Interviewer: The target is the YgiT-type zinc finger domain-containing protein from Hymenobacter.

Target sequence: MSKCLTCRAGDMVAGHTTVTFTKNDRVTIFRQVPALVCDCCGDYSLSLDVTDQLLQEAKNAEQRGVQVEIVNWQIAA

Starting binder sequence: MNPESKTDEKELRRLLRRKRREFKRYDAEAILNDENPNIIELYHYGKGGYGPLRIYIDKKDSPEEIYRKLMRIVKLLAN

The two are predicted to dock like this:
């Protein structure tokens, strides 16, 4: 268990967070993204694999032509 | 016991430094955090440049696997 780099008081704990991704004037909001979340301040970090999946889905949203989209994260099947 | 750990911190730092030119082709830089070596800070300086993404690594990944995953992410950010 590692300490939060932002507040330095909380511990990074497995959980879920909302991530807002902005690219090329498009906004995609991902709800319930798996993450390590600080139990004190709420800052988060994503794994390499989750980051990759999030960016791929943001690119798919770009192809749909939507300027703003809210997407529920699918937990891996 | 860590029989599944493949990540060598020193090797990862050397690899990321050695690959700096590859990341720069996509306006990016990847740095292993000094305080927490489980965190990679990924900077992207292209369109709408912003501060680092803090990405935690899986100790089961070798430095080369981490590099490949990071480069895929950087390419997605670059358009």
């Amino acid at each position: 268990m590692s300490k939060c780099l932002t507040c330095r008081a909380g511990d990074m704990v497995a959980g879920h967070t909302t991530v807002t991704f902005t690219k090329n004037d498009r906004v995609t909001i991902f709800r319930q993204v798996p993450a390590l979340v600080c139990d004190c301040c709420g800052d988060y970090s994503l794994s390499l694999d989750v980051t990759d999946q999030l960016l791929q889905e943001a690119k798919n949203a770009e192809q749909r032509g939507v300027q703003v989209e809210i997407v529920n994260w699918q937990i891996a099947a | 016991m860590n029989p599944e750990s493949k990540t060598d911190e020193k090797e990862l730092r050397r690899l990321l430094r050695r690959k700096r030119r590859e990341f720069k082709r996509y306006d990016a830089e990847a740095i292993l955090n000094d305080e927490n070596p489980n965190i990679i800070e990924l900077y992207h300086y292209g369109k709408g440049g912003y501060g680092p993404l803090r990405i935690y690594i899986d100790k089961k990944d070798s430095p080369e696997e981490i590099y490949r995953k990071l480069m895929r992410i950087v390419k997605l950010l670059a358009n």

Designer: Every structure and binding outcome here comes from computation rather than measurement.

Interviewer: The binder's Y56, in its third strand, lies against the target's L36, S45, L46 and S47, with a backbone hydrogen bond to L46. What does Y56E do to affinity?

Designer: It leaves predicted affinity about the same. Glutamate gives up the target's S47 but hydrogen-bonds to S45, keeps the backbone bond to L46 and adds one to L48. That strand pairing may matter more than the ring. The starting design remains the incumbent.

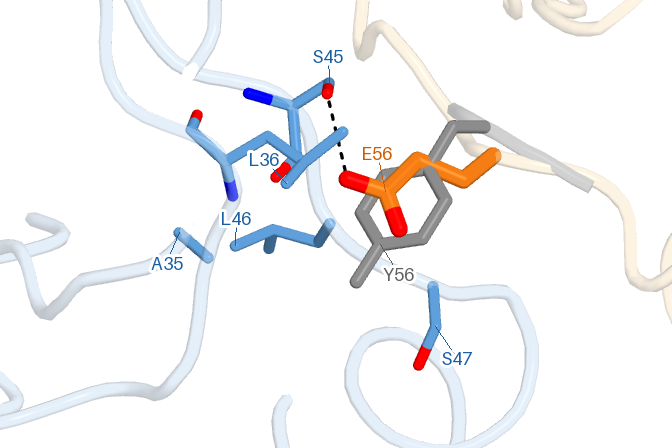
Y56E beside the target's L36, S45, L46 and S47, with the old side chain gray, the new one orange and target residues blue. The close-ups each come from a single predicted structure, whose polar contacts are dashed; the text counts only contacts that most of the models share.

Interviewer: Does Y56F, which removes only the hydroxyl from that tyrosine, enhance binding?

Designer: No, modelled binding is essentially unaltered. Phenylalanine keeps the same neighbours and also gains the backbone bond to the target's L48. The hydroxyl seems dispensable, and the incumbent stays.

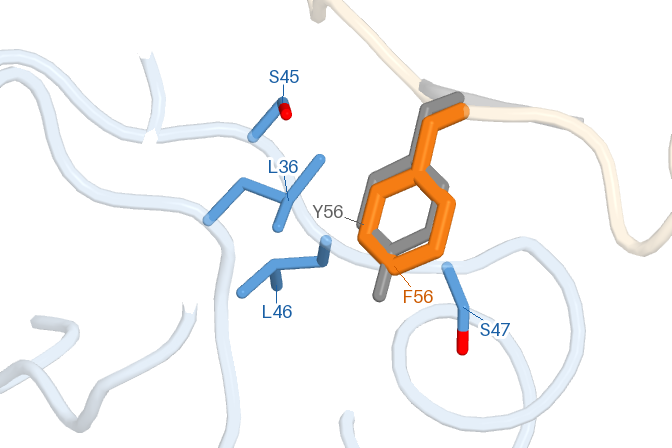
Y56F with the target's L36, S45, L46 and S47.

Interviewer: The binder's loop residue N33 only grazes the target's L5. If the incumbent acquires N33D, which way does binding move?

Designer: Probably nowhere; the prediction stays flat. Aspartate is just as peripheral, so its charge likely has little to act on. The change is not kept.

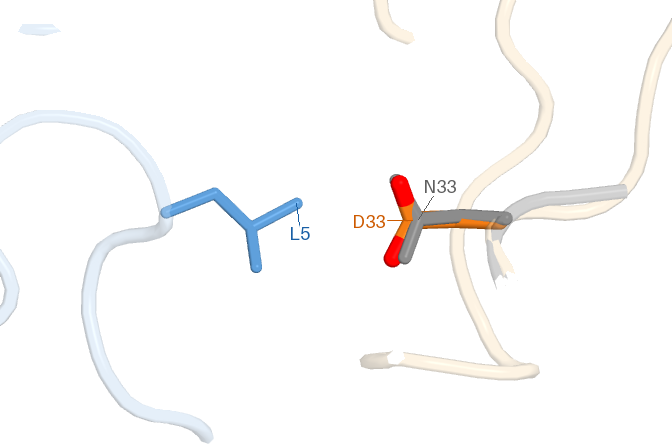
N33D near the target's L5.

Interviewer: The next mutant combines K47F, in a binder loop with no lasting hold on the target, and Y56K, at the tyrosine on the paired strand. Is it better, worse or the same?

Designer: About the same in the predictions, so neither is kept. The phenylalanine finds no regular partner. The lysine retains only the target's L36 and the backbone bond to L46, again suggesting that the main chain does the work here.

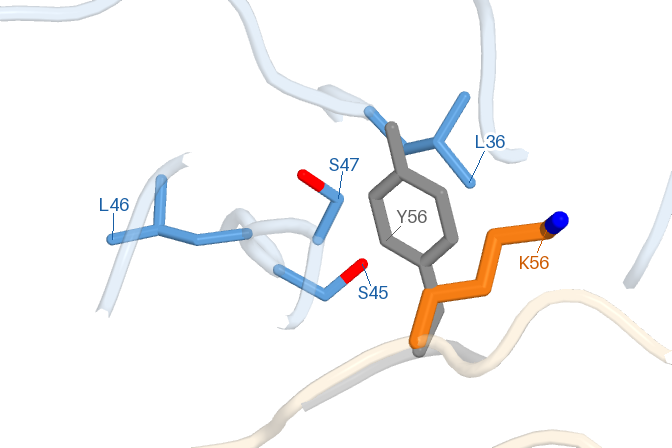
Y56K with the target's L36, S45, L46 and S47.

Interviewer: L76, in the binder's second helix, rests against the target's helical L55 and Q56. Is L76Q a stronger or weaker binder?

Designer: Neither; it is computed to be on par with the incumbent, which stands. Glutamine still touches the target's L55 and hydrogen-bonds to D52 and the backbone of Q56. This partly polar patch seems to accept either chemistry.

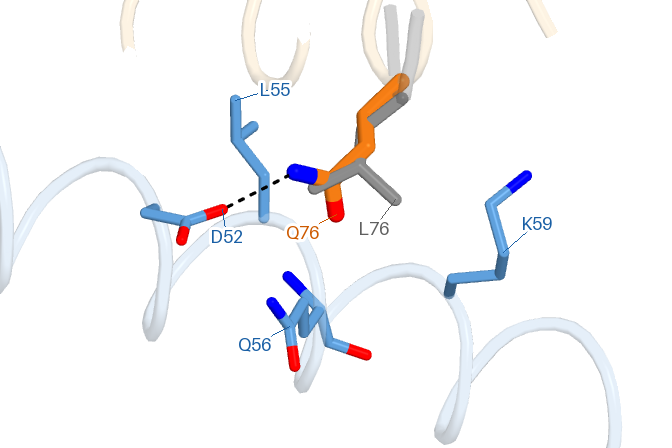
L76Q facing the target's D52, L55, Q56 and K59.

Interviewer: On the same binder helix, I73 sits against the target's T51, D52 and L55. What does I73K do to affinity?

Designer: It reduces predicted affinity sharply and is dropped. The complex has no reliable modelled arrangement, so I can't describe new contacts. Plausibly, lysine puts a charge where the two helices need a snug hydrophobic fit, even with the target's D52 nearby.

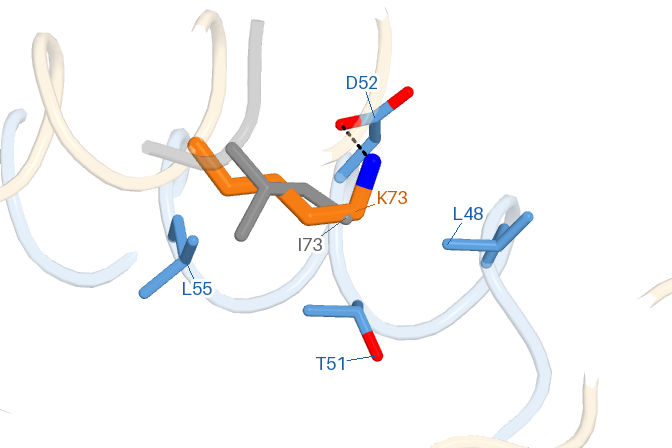
I73K with the target's L48, T51, D52 and L55.

Interviewer: The binder's R54, in the third strand, hydrogen-bonds to the target's T6, and its I66, in the second helix, contacts the target's L48. Does R54K with I66T enhance binding?

Designer: Yes, it enhances predicted binding, and this mutant becomes the incumbent. K54 forms a salt bridge with the target's D43, lies along S45 and makes a backbone bond to L46, while T66 only brushes L48. The shorter lysine may fit the target's strand better, but the changes arrive together, so neither can take the credit alone.

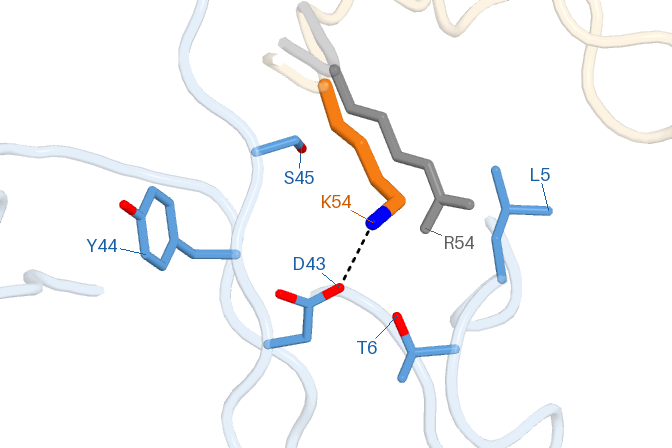
R54K among the target's T6, D43, Y44 and S45.

Interviewer: In this incumbent, the loop residue Y50 touches the target's F21, and the helical L77 touches the target's L55. With Y50T and L77H, which way does binding move?

Designer: Downward, the prediction says, so both are dropped. The small threonine loses hold of the target, while histidine still meets the target's L55. The cost could come from losing an aromatic contact, from placing a polar ring against leucine, or both.

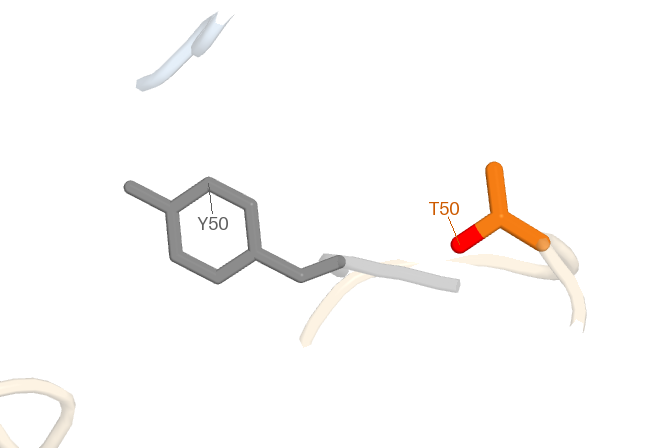
Y50T, with the old binder laid onto the new pose and no target residue close enough to be drawn.

Interviewer: N2K alters a residue near the binder's N-terminus that makes no regular contact. It comes with Y56F, at the tyrosine beside the target's L36 and S45 to S47. Better, worse or the same?

Designer: The same, near enough, as modelled. K2 doesn't engage the target, and F56 reproduces the tyrosine's contacts, consistent with a dispensable hydroxyl. Neither is carried forward.

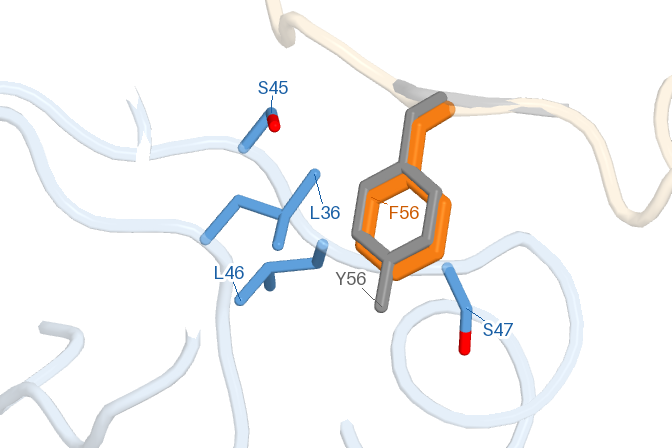
Y56F alongside the target's L36, S45, L46 and S47.

Interviewer: The binder's I55, in the third strand, leans on the target's L48. Is I55L stronger or weaker?

Designer: Stronger in the prediction, making it the new incumbent. Leucine keeps the target's L48 and also reaches T51. It branches farther from the backbone than isoleucine, which probably lets it fill the space at the start of the target's helix while staying hydrophobic.

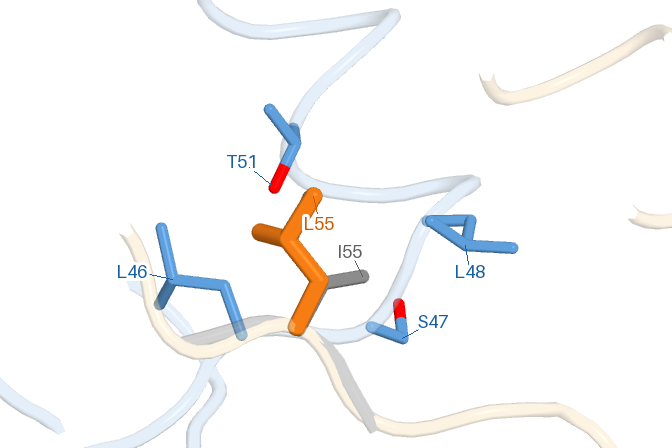
I55L with the target's L46, S47, L48 and T51.

Interviewer: What does L55R do to affinity, replacing that new binder leucine between the target's L48 and T51?

Designer: It reduces computed affinity, so leucine stays. Arginine touches the target's L46 and L48 and hydrogen-bonds to T51, but the binder's neighbouring K54 loses its links to D43, S45 and L46. The binder's D61 also comes near the target's like-charged D49. I infer that a long, charged side chain fits poorly and disturbs the strand pairing.

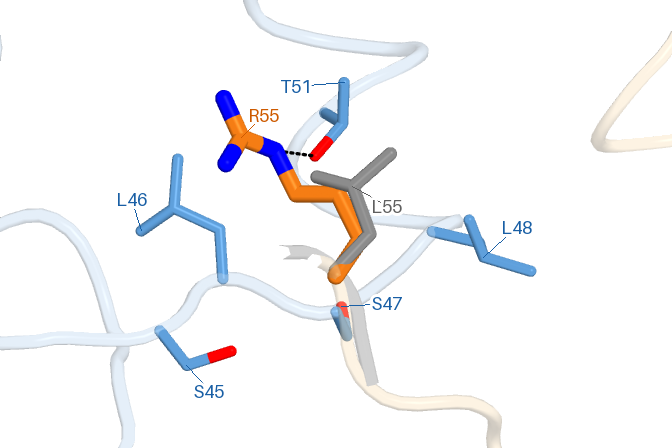
L55R with the target's S45, L46, L48 and T51.

Interviewer: R72, in the binder's second helix, forms a salt bridge with the target's D52. Does R72K enhance binding?

Designer: No, predicted binding hardly differs. Lysine lies against the same aspartate and preserves the bridge, so either positive side chain seems to serve. The incumbent keeps arginine.

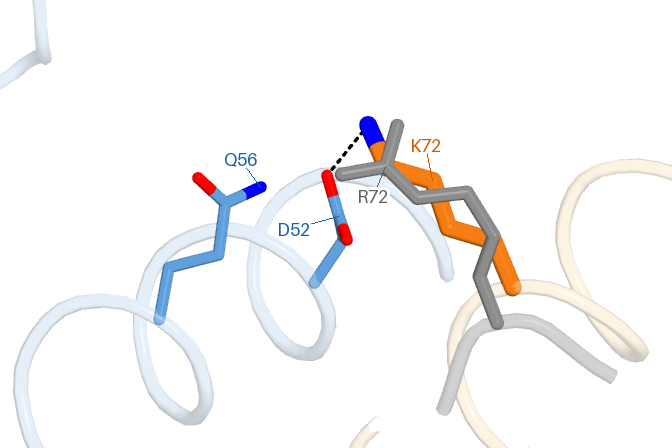
R72K near the target's D52 and Q56.

Interviewer: Suppose the incumbent acquires L76R, at the leucine touching the target's L55 and Q56. Where does binding go?

Designer: It is expected to stay flat, and the change is set aside. Arginine keeps both neighbours, hydrogen-bonds to the target's Q56 and makes a salt bridge with D52. However, the binder's I73 loses the target's L55, and its K54 loses S45. Gains and losses may cancel.

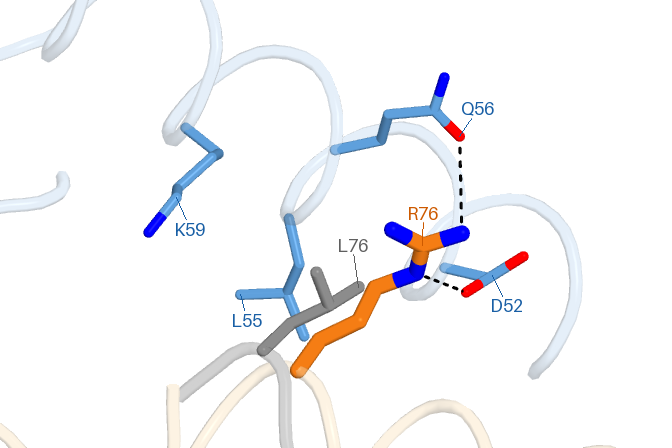
L76R facing the target's D52, L55, Q56 and K59.

Interviewer: Now R72F and L76T together, replacing the binder's bridge to the target's D52 and its leucine against the target's L55 and Q56. Better, worse or the same?

Designer: Worse, by prediction, so the incumbent holds. Phenylalanine touches the target's D52 but cannot pair with its charge. Threonine still meets the target's L55 and hydrogen-bonds to Q56, while the binder's K54 slips off S45. Leaving the aspartate beside a nonpolar ring may hurt, as may shortening binder position 76; this mutant can't separate them.

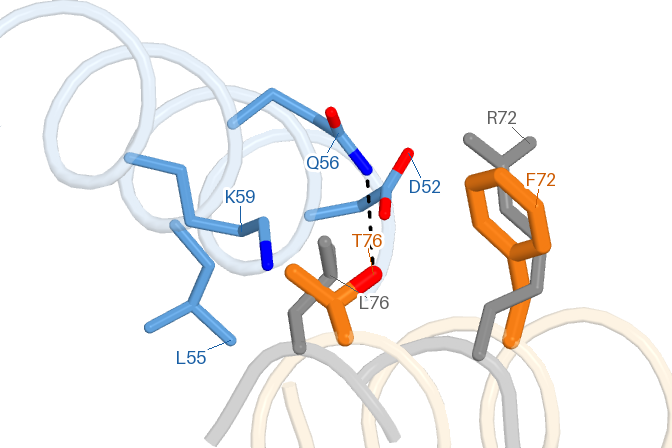
R72F and L76T with the target's D52, L55, Q56 and K59.

Interviewer: Back to the binder's L55, against the target's L48 and T51. Is L55N stronger or weaker?

Designer: Weaker in the model, and not kept. Asparagine still touches the target's L48 and hydrogen-bonds to T51 and the backbone of L46, while the binder's K54 loses S45. As with arginine, polar bonds apparently don't repay the loss of a well-fitted hydrophobic side chain.

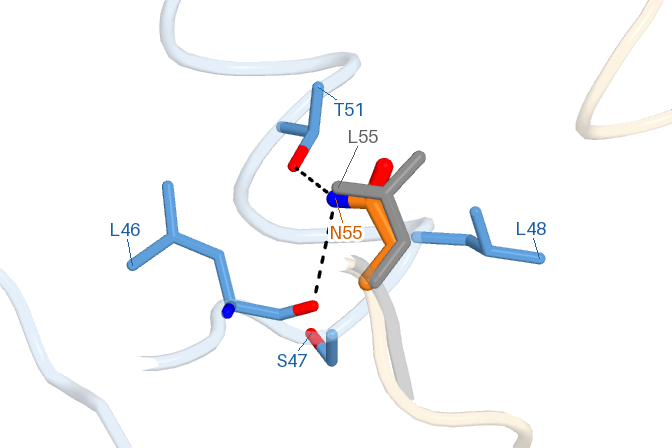
L55N with the target's L46, S47, L48 and T51.

Interviewer: What does R72H do to affinity, at the arginine paired with the target's D52?

Designer: It leaves predicted affinity roughly where it is, so arginine remains. Histidine hydrogen-bonds to the target's D52, and the binder's L70 loses touch with the target's L48. A polar partner for the aspartate may be enough, even without a full charge.

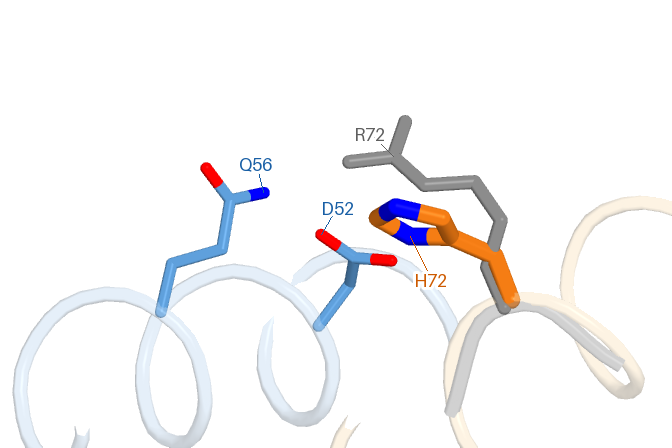
R72H near the target's D52 and Q56.

Interviewer: The binder's N33 and T66 only skim the target's L5 and L48, respectively. Does N33Y with T66V enhance binding?

Designer: No, it reduces modelled binding, and both are dropped. Tyrosine settles against the target's L5 and valine against L48, so both contacts look fuller. They don't explain the decline, and I can't assign it to either change.

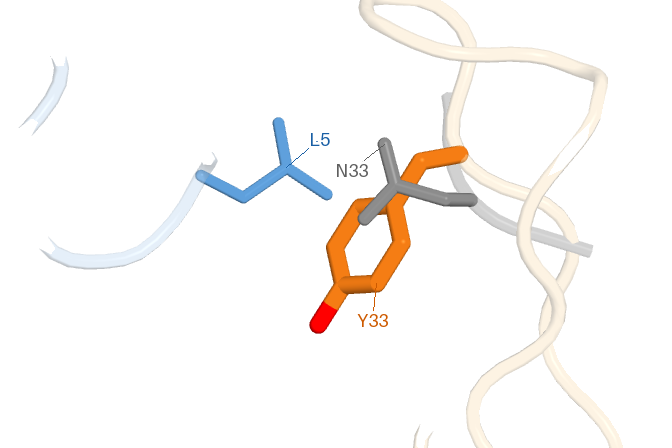
N33Y beside the target's L5.

Interviewer: The binder's L77, late in the second helix, contacts the target's L55. With L77M, which way does binding move?

Designer: Upward, according to the prediction, and this mutant becomes the incumbent. Methionine meets the same target leucine. Its longer, flexible, nonpolar side chain may fit more comfortably, though no new contact accounts for the gain.

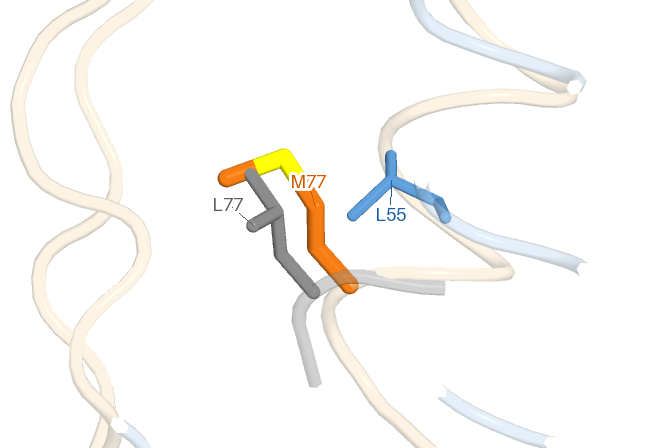
L77M against the target's L55.

Interviewer: Which design is best overall?

Designer: That one, carrying R54K, I55L, I66T and L77M. It is predicted to bind far better than the starting design, with a confidently modelled interface.

Final binder sequence: MNPESKTDEKELRRLLRRKRREFKRYDAEAILNDENPNIIELYHYGKGGYGPLKLYIDKKDSPEETYRKLMRIVKLMAN

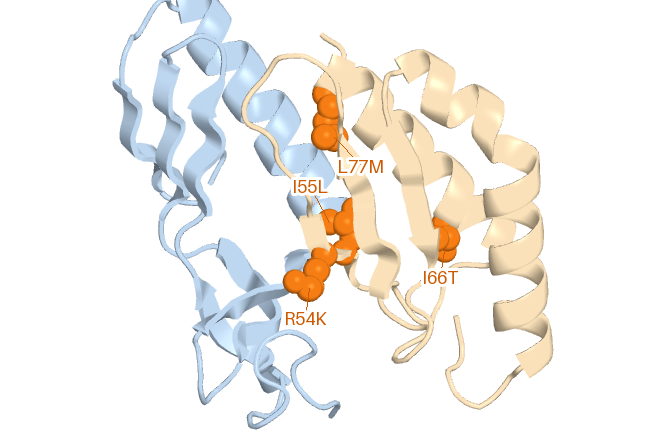
The whole final complex, with the target pale blue, the binder pale orange and the side chains that differ from the start as orange spheres.

Interviewer: What does this target want from a binder?

Designer: The predictions favor a strand paired with the target's backbone at L46, beside a hydrophobic face covering the target's L48, T51 and L55. On that face they favor leucine at binder position 55, isoleucine at 73 and methionine at 77. Lysine at 54, bridging to the target's D43, and threonine at 66 are favored as a pair. The binder's Y50, against the target's F21, may be worth keeping, although it is only ever replaced alongside another change.

Around this core there is more freedom. Binder position 56 accepts quite different side chains, all keeping the backbone bond. Position 72 accepts arginine, lysine or histidine as a partner for the target's D52, and 76 accepts leucine, glutamine or arginine. The predictions disfavor lysine at 73 most of all, then charged or polar residues at 55, and the combinations Y50T with L77H, R72F with L76T, and N33Y with T66V. Extra hydrogen bonds and salt bridges do not reliably improve predicted binding, and should not come at the expense of the hydrophobic fit.